Engineer: A lone tyrosine sits in a strand near the N-terminus of our target, ferrous iron transport protein A from Ectothiorhodospira. The binder is a nanobody, numbered sequentially rather than by an antibody scheme.

Target: MNQQSKGYALTMAQEDETVRVVALRAGRNLDRRLTELGIHIGSELRVVQRQGNALVVSRDQARIAIGAGMAMKILVVPAKMPSACNDTDLNACAAEARA

Starting nanobody: QVQLVESGGGLVQAGGSLRLSCAASGRTSSIDYLGWFRQAQGKEREFVATISVSGGITYYTNSVKGRFTISRDDATNTVYLQMNSLKPEDTAIYYCAALVISPLGSPLLFDLEYYWGQGTQVTVSS

In silico complex, binder last:
């Protein structure tokens, strides 16, 4: 069983977009620190605003500032609306029949 | 194409241990992550643990840290999940998963392909 989707670096996410983390590529120490802040594989993040090449994201009401270099190392996909799906909350990355 | 075969599931009392194995075959040289997800009845599949093929970096969901250990044998492309201190909440079908990440012309765009095994049942009785 396999699933295919398009992903992108968090740097490319737009304001008000909700994304899900599928990979962390910042190296052992930084990946661990991101995970401790709640940015881990499976996390859903909403981009609250962009500040130049950096982003502020929201996870569970907490806001986390992510520098441009780090944002390039966080790979994401669009998050799904919770309806019948998939991953994280959900592994919402079951095929998505939605938007 | 990647094929994944899990083994090692079973019934165990709370506090016990199990070791899951997953053998990957096919185009395994392109795999970026190997790991485990689980799905409890009536719930959605959730991330458990993964290991990066390059660098051997391990990642765990918070509810299993300190109890589960993922490891990989490079020579055989086999990933293991050692599950200790099992709780009834760990009851689920455990799926081996492989993620292949391919660039899409831009250094910021990627094609993501997940491969899944058939799953192995883990049941933890109280």
């Amino acid at each position: 069983m396999n699933q295919q989707s398009k992903g992108y670096a968090l740097t490319m996410a737009q304001e008000d977009e909700t994304v899900r983390v599928v990979a962390l590529r910042a190296g052992r120490n930084l990946d661990r620190r991101l995970t401790e802040l709640g940015i881990h594989i499976g996390s859903e993040l909403r981009v609250v605003q962009r500040q130049g090449n950096a982003l502020v994201v929201s996870r569970d009401q907490a806001r986390i500032a992510i520098g441009a270099g780090m944002a390039m190392k966080i790979l994401v996909v669009p998050a799904k609306m919770p309806s019948a799906c998939n991953d994280t909350d959900l592994n919402a990355c079951a095929a998505e029949a939605r938007a | 194409q990647v094929q994944l075969v899990e083994s090692g599931g079973g019934l165990v009392q709370a506090g016990g241990s199990l070791r899951l194995s997953c053998a990957a075959s096919g185009r395994t040289s392109s795999i970026d992550y190997l790991g485990w997800f689980r799905q409890a009845q009536g719930k959605e599949r959730e991330f458990v643990a993964t290991i990066s093929v390059s660098g051997g970096i391990t990642y765990y969901t918070n509810s299993v840290k300190g109890r589960f250990t993922i490891s990989r044998d490079d020579a055989t492309n086999t990933v293991y999940l050692q599950m200790n201190s099992l709780k009834p909440e760990d009851t689920a079908i455990y799926y081996c998963a492989a993620l292949v990440i391919s660039p899409l012309g831009s250094p910021l765009l990627f094609d993501l392909e997940y491969y899944w095994g058939q799953g192995t049942q883990v049941t933890v009785s109280s």

Analyst: Every structure and binding outcome here is computed, not measured. Each step makes substitutions in the binder and is compared with the best design so far, the reference.

Engineer: Step 1 is I101P with F110S, in CDR3. Both original residues touch target Leu75, and Phe110 also lies against Gly7 and that tyrosine, Tyr8, pairing backbones with Gly7. Keep or toss?

Analyst: Toss; predicted binding worsens sharply, and no reliable pose emerges. Serine gives up the aromatic packing and proline constrains the backbone, so either could be responsible.

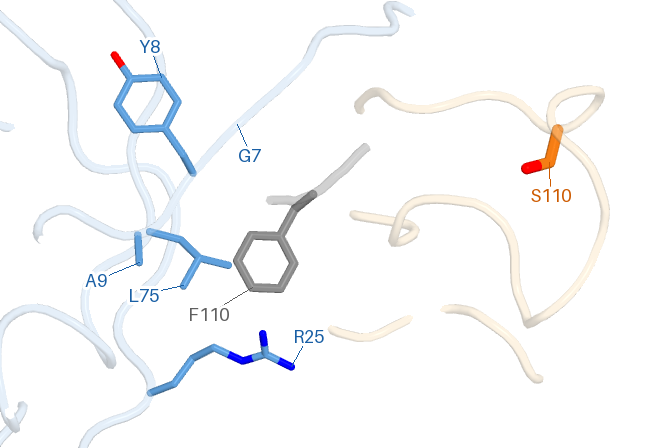
F110S laid onto the reference pose near target Gly7, Tyr8 and Leu75, with the old side chain gray, the new one orange and target residues blue. In every panel, a dashed line is a polar contact in that particular model; the description keeps to bonds found in a majority of the models.

Engineer: Step 2 is G55T with L109G. The backbone of Gly55, in CDR2, hydrogen-bonds to target Arg28, and Leu109, in CDR3, touches target Met12. Better, worse or the same?

Analyst: Worse, as modelled. Thr55 keeps the bond, but Gly109 leaves Met12 and only grazes target Gly7 and Tyr8, while other contacts come and go. Lost hydrophobic cover or a floppier loop may contribute.

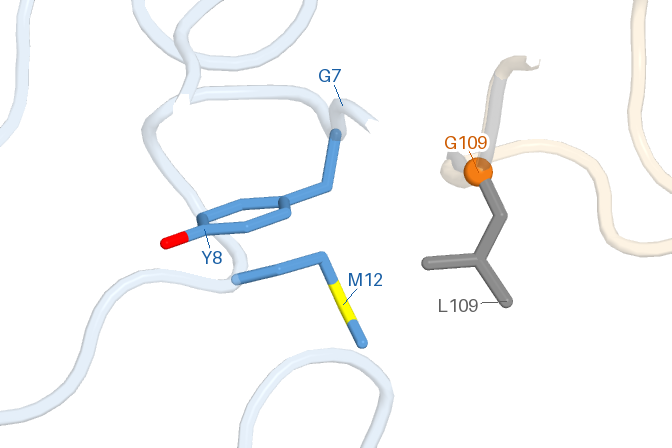
L109G beside target Gly7, Tyr8 and Met12.

Engineer: Step 3 is L99F with D111A, in CDR3. Leu99 grazes target Val22, and Asp111 forms a salt bridge with target Lys6. Tighter or looser?

Analyst: Far looser in the prediction, with no dependable pose. Alanine cannot pair with the lysine's charge, and phenylalanine may crowd the loop's base.

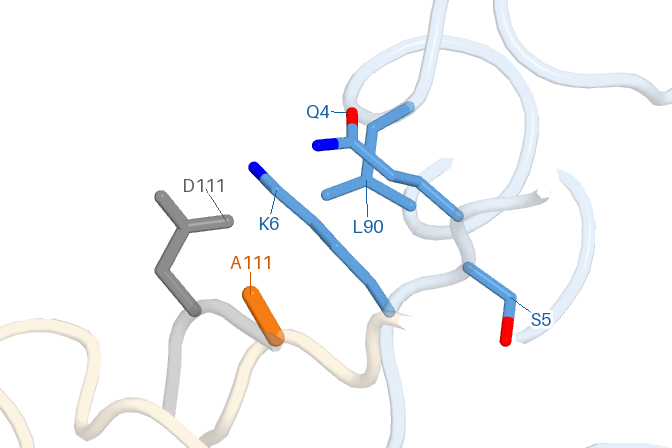
D111A near target Gln4, Ser5 and Lys6.

Engineer: Step 4 is Y114N with Y115E, at the end of CDR3. Tyr114 pairs backbones with target Gln3, and Tyr115 rests on target Asn2. Does this reduce affinity?

Analyst: Yes, predicted affinity drops steeply, and the binder's placement becomes uncertain. The rings may help support the loop.

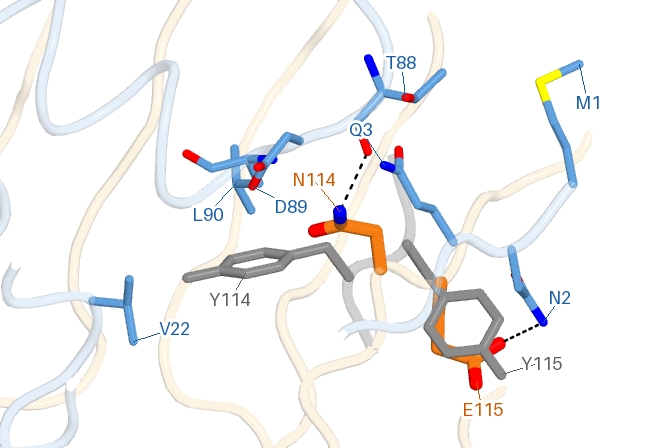
Y114N and Y115E near target Met1, Asn2 and Gln3.

Engineer: Step 5 is G56D with I57T, in CDR2. Gly56 brushes target Arg28, while Ile57 lies against target Gly27 and Arg28. Keep or toss?

Analyst: Toss; modelled binding worsens. Neither new residue holds a consistent contact, so the aspartate finds no lasting salt bridge despite the nearby arginine. Losing the isoleucine's packing is a plausible cost.

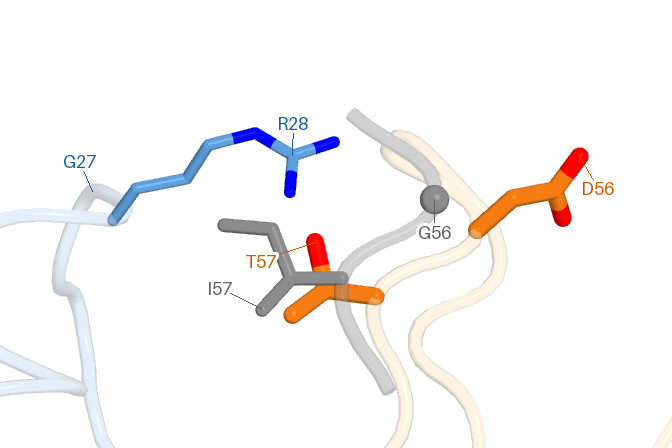
G56D and I57T beside target Gly27 and Arg28.

Engineer: Step 6, I57Y with L99D, replaces that same isoleucine and the leucine near target Val22. How does it compare with the reference?

Analyst: Far worse by prediction, with no trustworthy pose. A charge at the base of CDR3 could be disruptive, though the bulky tyrosine may share the blame.

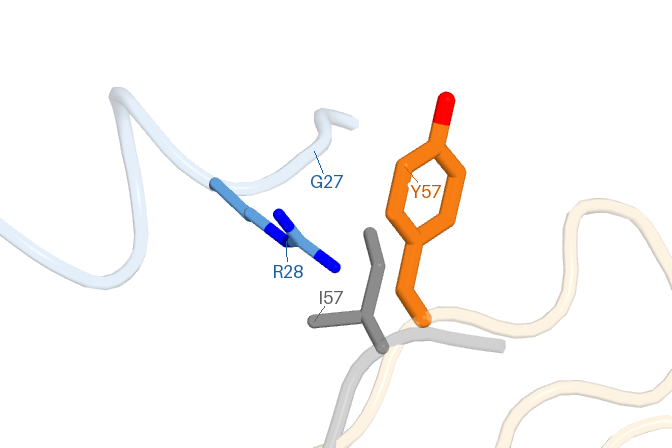
I57Y beside target Gly27 and Arg28.

Engineer: Step 7 is E113Y with Y114F. Glu113 hydrogen-bonds to target Asn2 and touches Gln4, next to Tyr114's pairing with target Gln3. Tighter or looser?

Analyst: Much looser, as computed, and the pose is unresolved. Phenylalanine could still pair backbones, so I suspect the glutamate's replacement, but the lost hydroxyl might matter too.

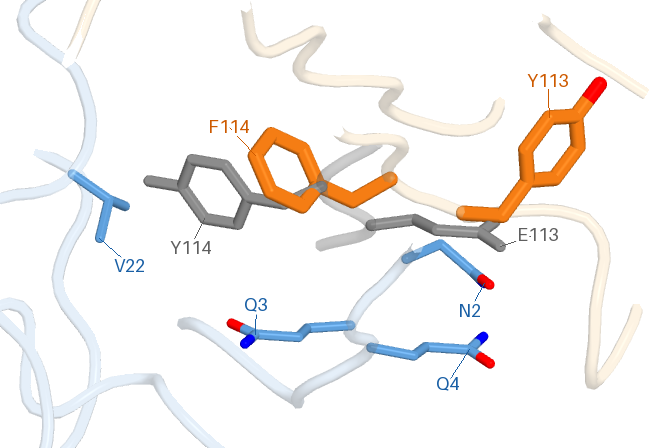
E113Y and Y114F laid onto the reference pose near target Asn2, Gln3 and Gln4.

Engineer: Step 8, L99G with D111F, returns to the residues facing target Val22 and Lys6. Does affinity fall?

Analyst: Yes, the predicted fall is large, with no credible pose. As in step 3, the salt-bridging aspartate and Leu99 go together, so their effects cannot be separated.

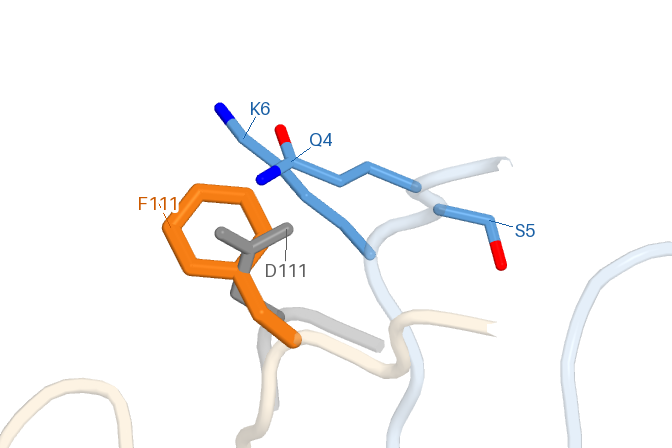
D111F near target Gln4, Ser5 and Lys6.

Engineer: Step 9 is G56E with F110I, changing the glycine by target Arg28 and the ring on target Gly7, Tyr8 and Leu75. Keep or toss?

Analyst: Toss; expected binding is far weaker, and the binder finds no clear placement. Isoleucine is hydrophobic but may be a poor stand-in for a flat ring, or CDR2 may need glycine's backbone freedom.

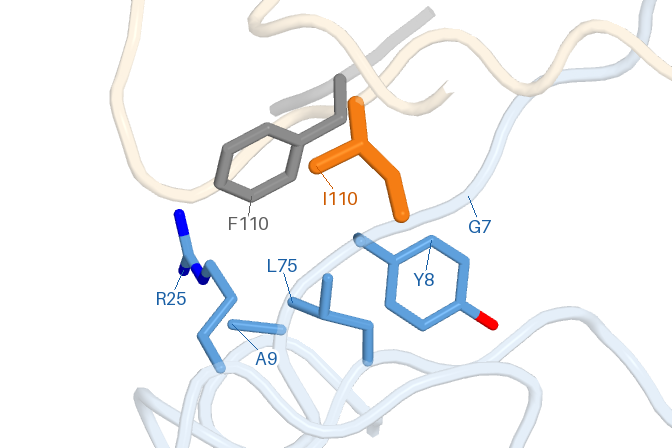
F110I among target Gly7, Tyr8 and Leu75.

Engineer: Step 10, I57F with F110W, enlarges both the residue on target Gly27 and Arg28 and that same ring. Better, worse or the same?

Analyst: Worse in the model, although a pose survives. Phe57 keeps both contacts. Trp110 retains the backbone pairing and touches target Tyr8 and Leu75, but no longer packs against Gly7. Binder Tyr59 also loses its bond to target Leu24, so the added bulk may disturb the fit.

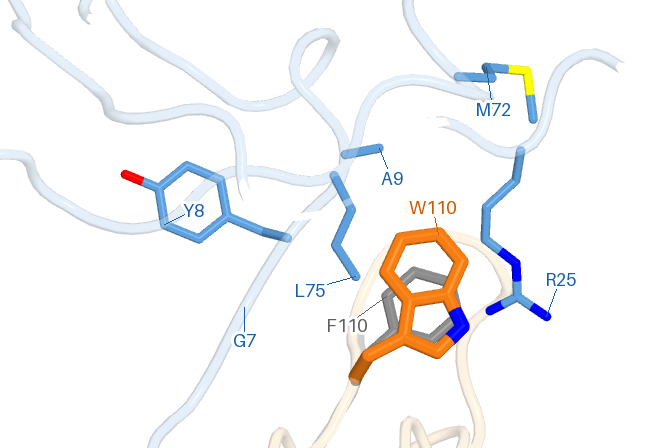
F110W among target Gly7, Tyr8 and Leu75.

Engineer: Step 11 is G56Q with L99F. The old residues only skim target Arg28 and Val22, respectively. Tighter or looser?

Analyst: Far looser by prediction, without a reliable pose. Such faint contacts don't explain it; one or both residues may instead maintain loop shape.

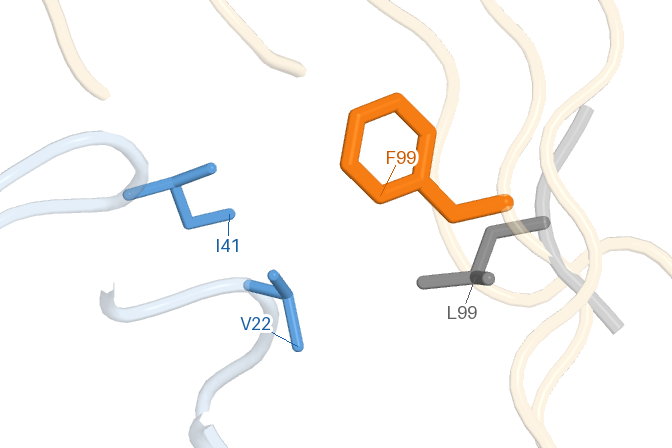
L99F near target Val22 and Ile41.

Engineer: Step 12 is Y33K with L104F. Tyr33, in CDR1, touches target Ala23 and hydrogen-bonds to the Leu24 backbone. Leu104, in CDR3, leans on target Lys6. Does this reduce affinity?

Analyst: Yes, computed affinity falls greatly, and no convincing pose remains. Lysine may be ill suited to those nonpolar neighbours.

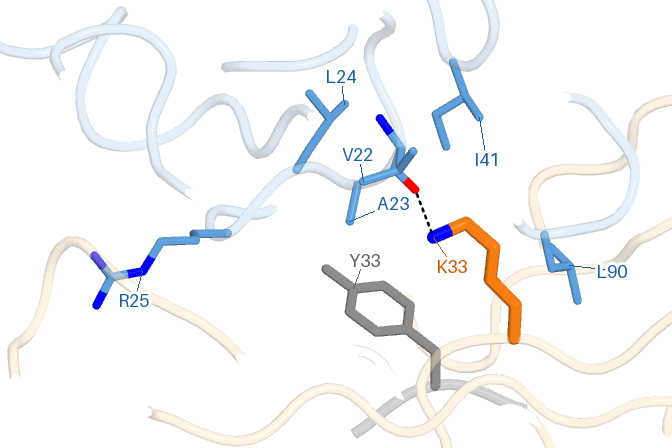
Y33K near target Ala23, Leu24 and Arg25.

Engineer: Step 13 is L108V with L112T. Leu108 pairs backbones with target Ala9 and touches Ala9, Met12 and Met72. Leu112 pairs with target Ser5 and touches Gly7. Keep or toss?

Analyst: Toss; predicted binding is much poorer and the placement unclear. Valine and threonine generally suit strands, so the problem may be their shorter reach.

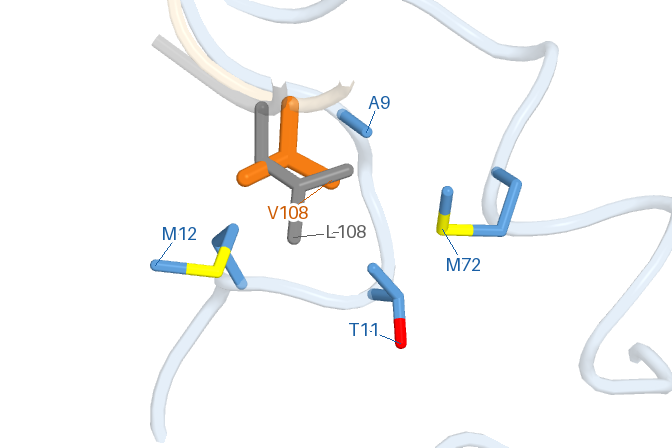
L108V near target Ala9, Met12 and Met72.

Engineer: Step 14 is L99P with F110Y, again the leucine by target Val22 and the ring against target Tyr8 and Leu75. Better, worse or the same?

Analyst: Far worse as modelled, with no settled pose. Proline may distort CDR3, or the added hydroxyl may lack room or a partner.

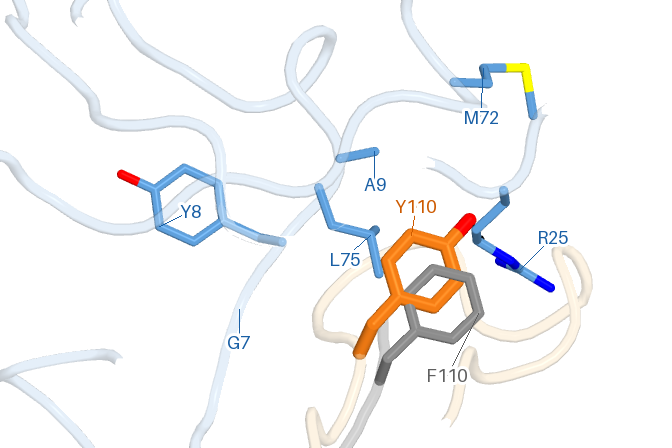
F110Y among target Gly7, Tyr8 and Leu75.

Engineer: Step 15, L104F with L109I, replaces the leucines on target Lys6 and Met12. Tighter or looser?

Analyst: Neither; it is predicted to bind about as well, so the start remains the reference. Both contacts persist, suggesting these positions accept other hydrophobic shapes. That also makes Y33K the likelier cause in step 12.

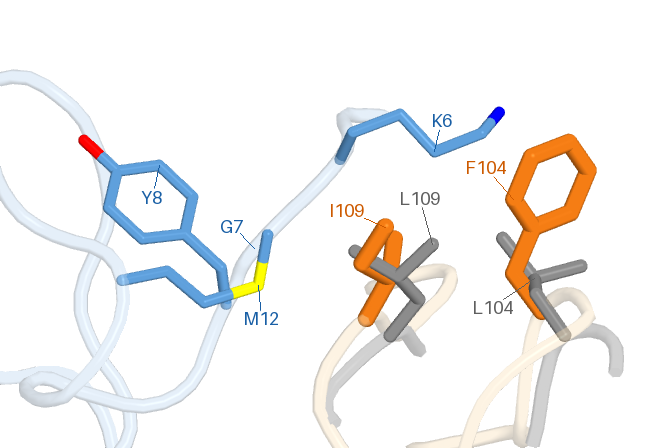
L104F and L109I near target Lys6, Tyr8 and Met12.

Engineer: Step 16 is L109W with Y115I, at the contacts with target Met12 and Asn2. Does affinity drop?

Analyst: No, predicted affinity is about unchanged, and the reference stays. Trp109 reaches target Tyr8 as well as Met12, while Ile115 only brushes target Met1 and Asn2, and binder Leu108 loses its packing against target Ala9. Gains and losses may cancel.

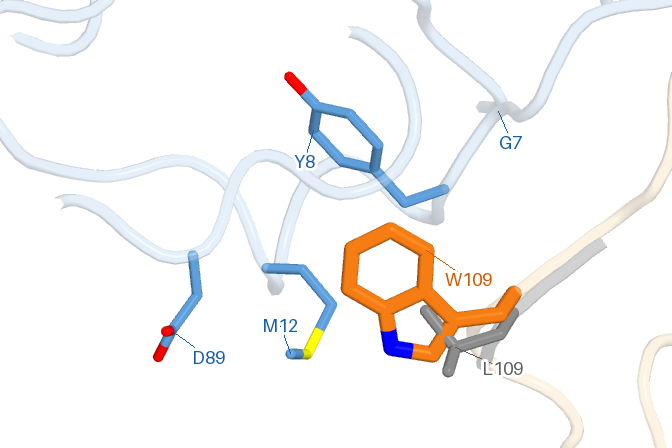
L109W beside target Tyr8 and Met12.

Engineer: Step 17, Y33L with Y115F, replaces the tyrosine at target Ala23 and Leu24 and the one on target Asn2. Keep or toss?

Analyst: Keep; predicted binding improves, and both substitutions enter the reference. The pose shifts: Leu33 meets Leu90 and Asn91 in the target's C-terminal helix, while Phe115 has no stable contact. Binder Asp32 gains a salt bridge to target Arg25, and framework Phe37 meets target Asp87 and Thr88. Some contacts go, including binder Tyr59's bond to target Leu24. A smaller nonpolar residue at 33 may accommodate the helix, though neither substitution is tested alone.

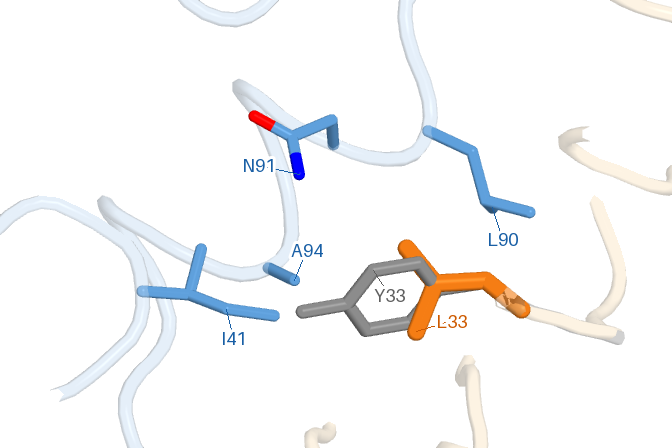
Y33L near target Ile41, Leu90 and Asn91, with the old binder laid onto the new pose.

Engineer: Step 18 is L109V with L112F. Leu109 touches target Met12. Leu112 pairs backbones with target Ser5 and now rests on Ser5 and Val22. Better, worse or the same?

Analyst: Better by prediction, so both carry forward. Val109 and Phe112 keep the same partners. Binder Ser54 gains a backbone bond with target Arg28, while binder Asp111 loses its salt bridge to target Lys6. The ring may fill the space by Val22 more fully, but the contacts don't settle the cause.

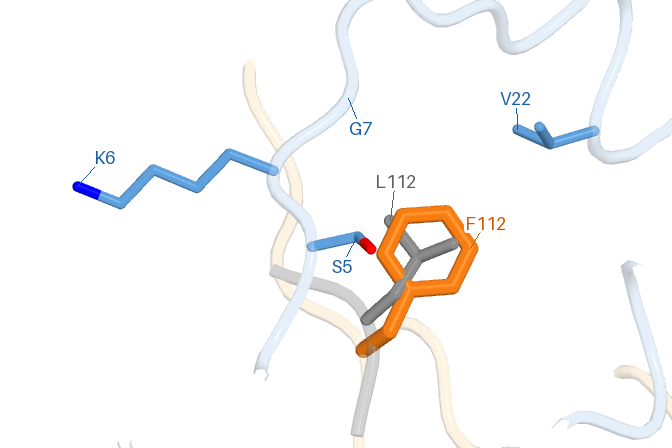
L112F beside target Ser5 and Val22.

Engineer: Step 19 is Y59W with F112L. Tyr59, in CDR2, now touches target Ile41, Ala94 and Arg98, and Phe112 sits on target Ser5 and Val22. Tighter or looser?

Analyst: Far looser, as computed. Trp59 only skims target Thr35 and Ile41, and the framework loses contacts with target Asp87, Thr88 and Leu90. Leu112 keeps its backbone pairing and packing. Tryptophan may be dislodging the target's C-terminal segment, though reverting position 112 could also cost something.

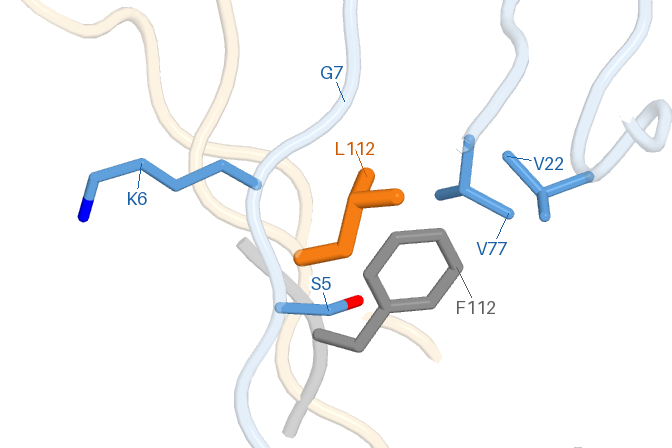
F112L beside target Ser5, Lys6 and Val22.

Engineer: Which design is best overall?

Analyst: The one from step 18, carrying Y33L, L109V, L112F and Y115F. Its predicted binding is far better than the start's, with moderate confidence in the interface.

Final nanobody: QVQLVESGGGLVQAGGSLRLSCAASGRTSSIDLLGWFRQAQGKEREFVATISVSGGITYYTNSVKGRFTISRDDATNTVYLQMNSLKPEDTAIYYCAALVISPLGSPLVFDFEYFWGQGTQVTVSS

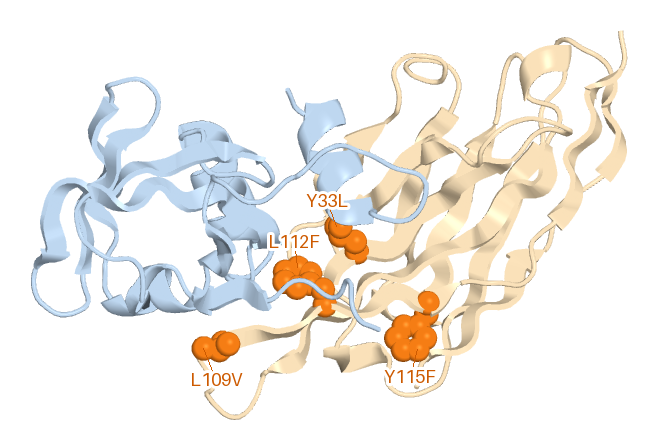
The whole final complex, with the target pale blue, the binder pale orange and the side chains that differ from the start as orange spheres.

Engineer: What does this target want from a binder?

Analyst: The predictions favor a CDR3 that runs along the target's N-terminal stretch, with Leu108, Phe110 and Phe112 pairing backbones with target Ala9, Gly7 and Ser5. Their hydrophobic side chains cover target Met12, Tyr8, Leu75 and Val22. Position 109 accepts several nonpolar sizes against Met12, whereas every variant replacing Phe110 fares worse.

They also favor a second patch around target Ile41 and the C-terminal segment, served by a compact hydrophobic Leu33, the ring of Tyr59, and framework Phe37 and Phe47. Binder Asp32 and Ser54 add polar links to target Arg25 and Arg28.

The modelled results argue against lysine at 33, tryptophan at 59, glycine at 109, shortening 108 and 112, and replacing Gly56, Ile57, Leu99 or Tyr114. Since all substitutions come in pairs, each of these single-position preferences remains an inference.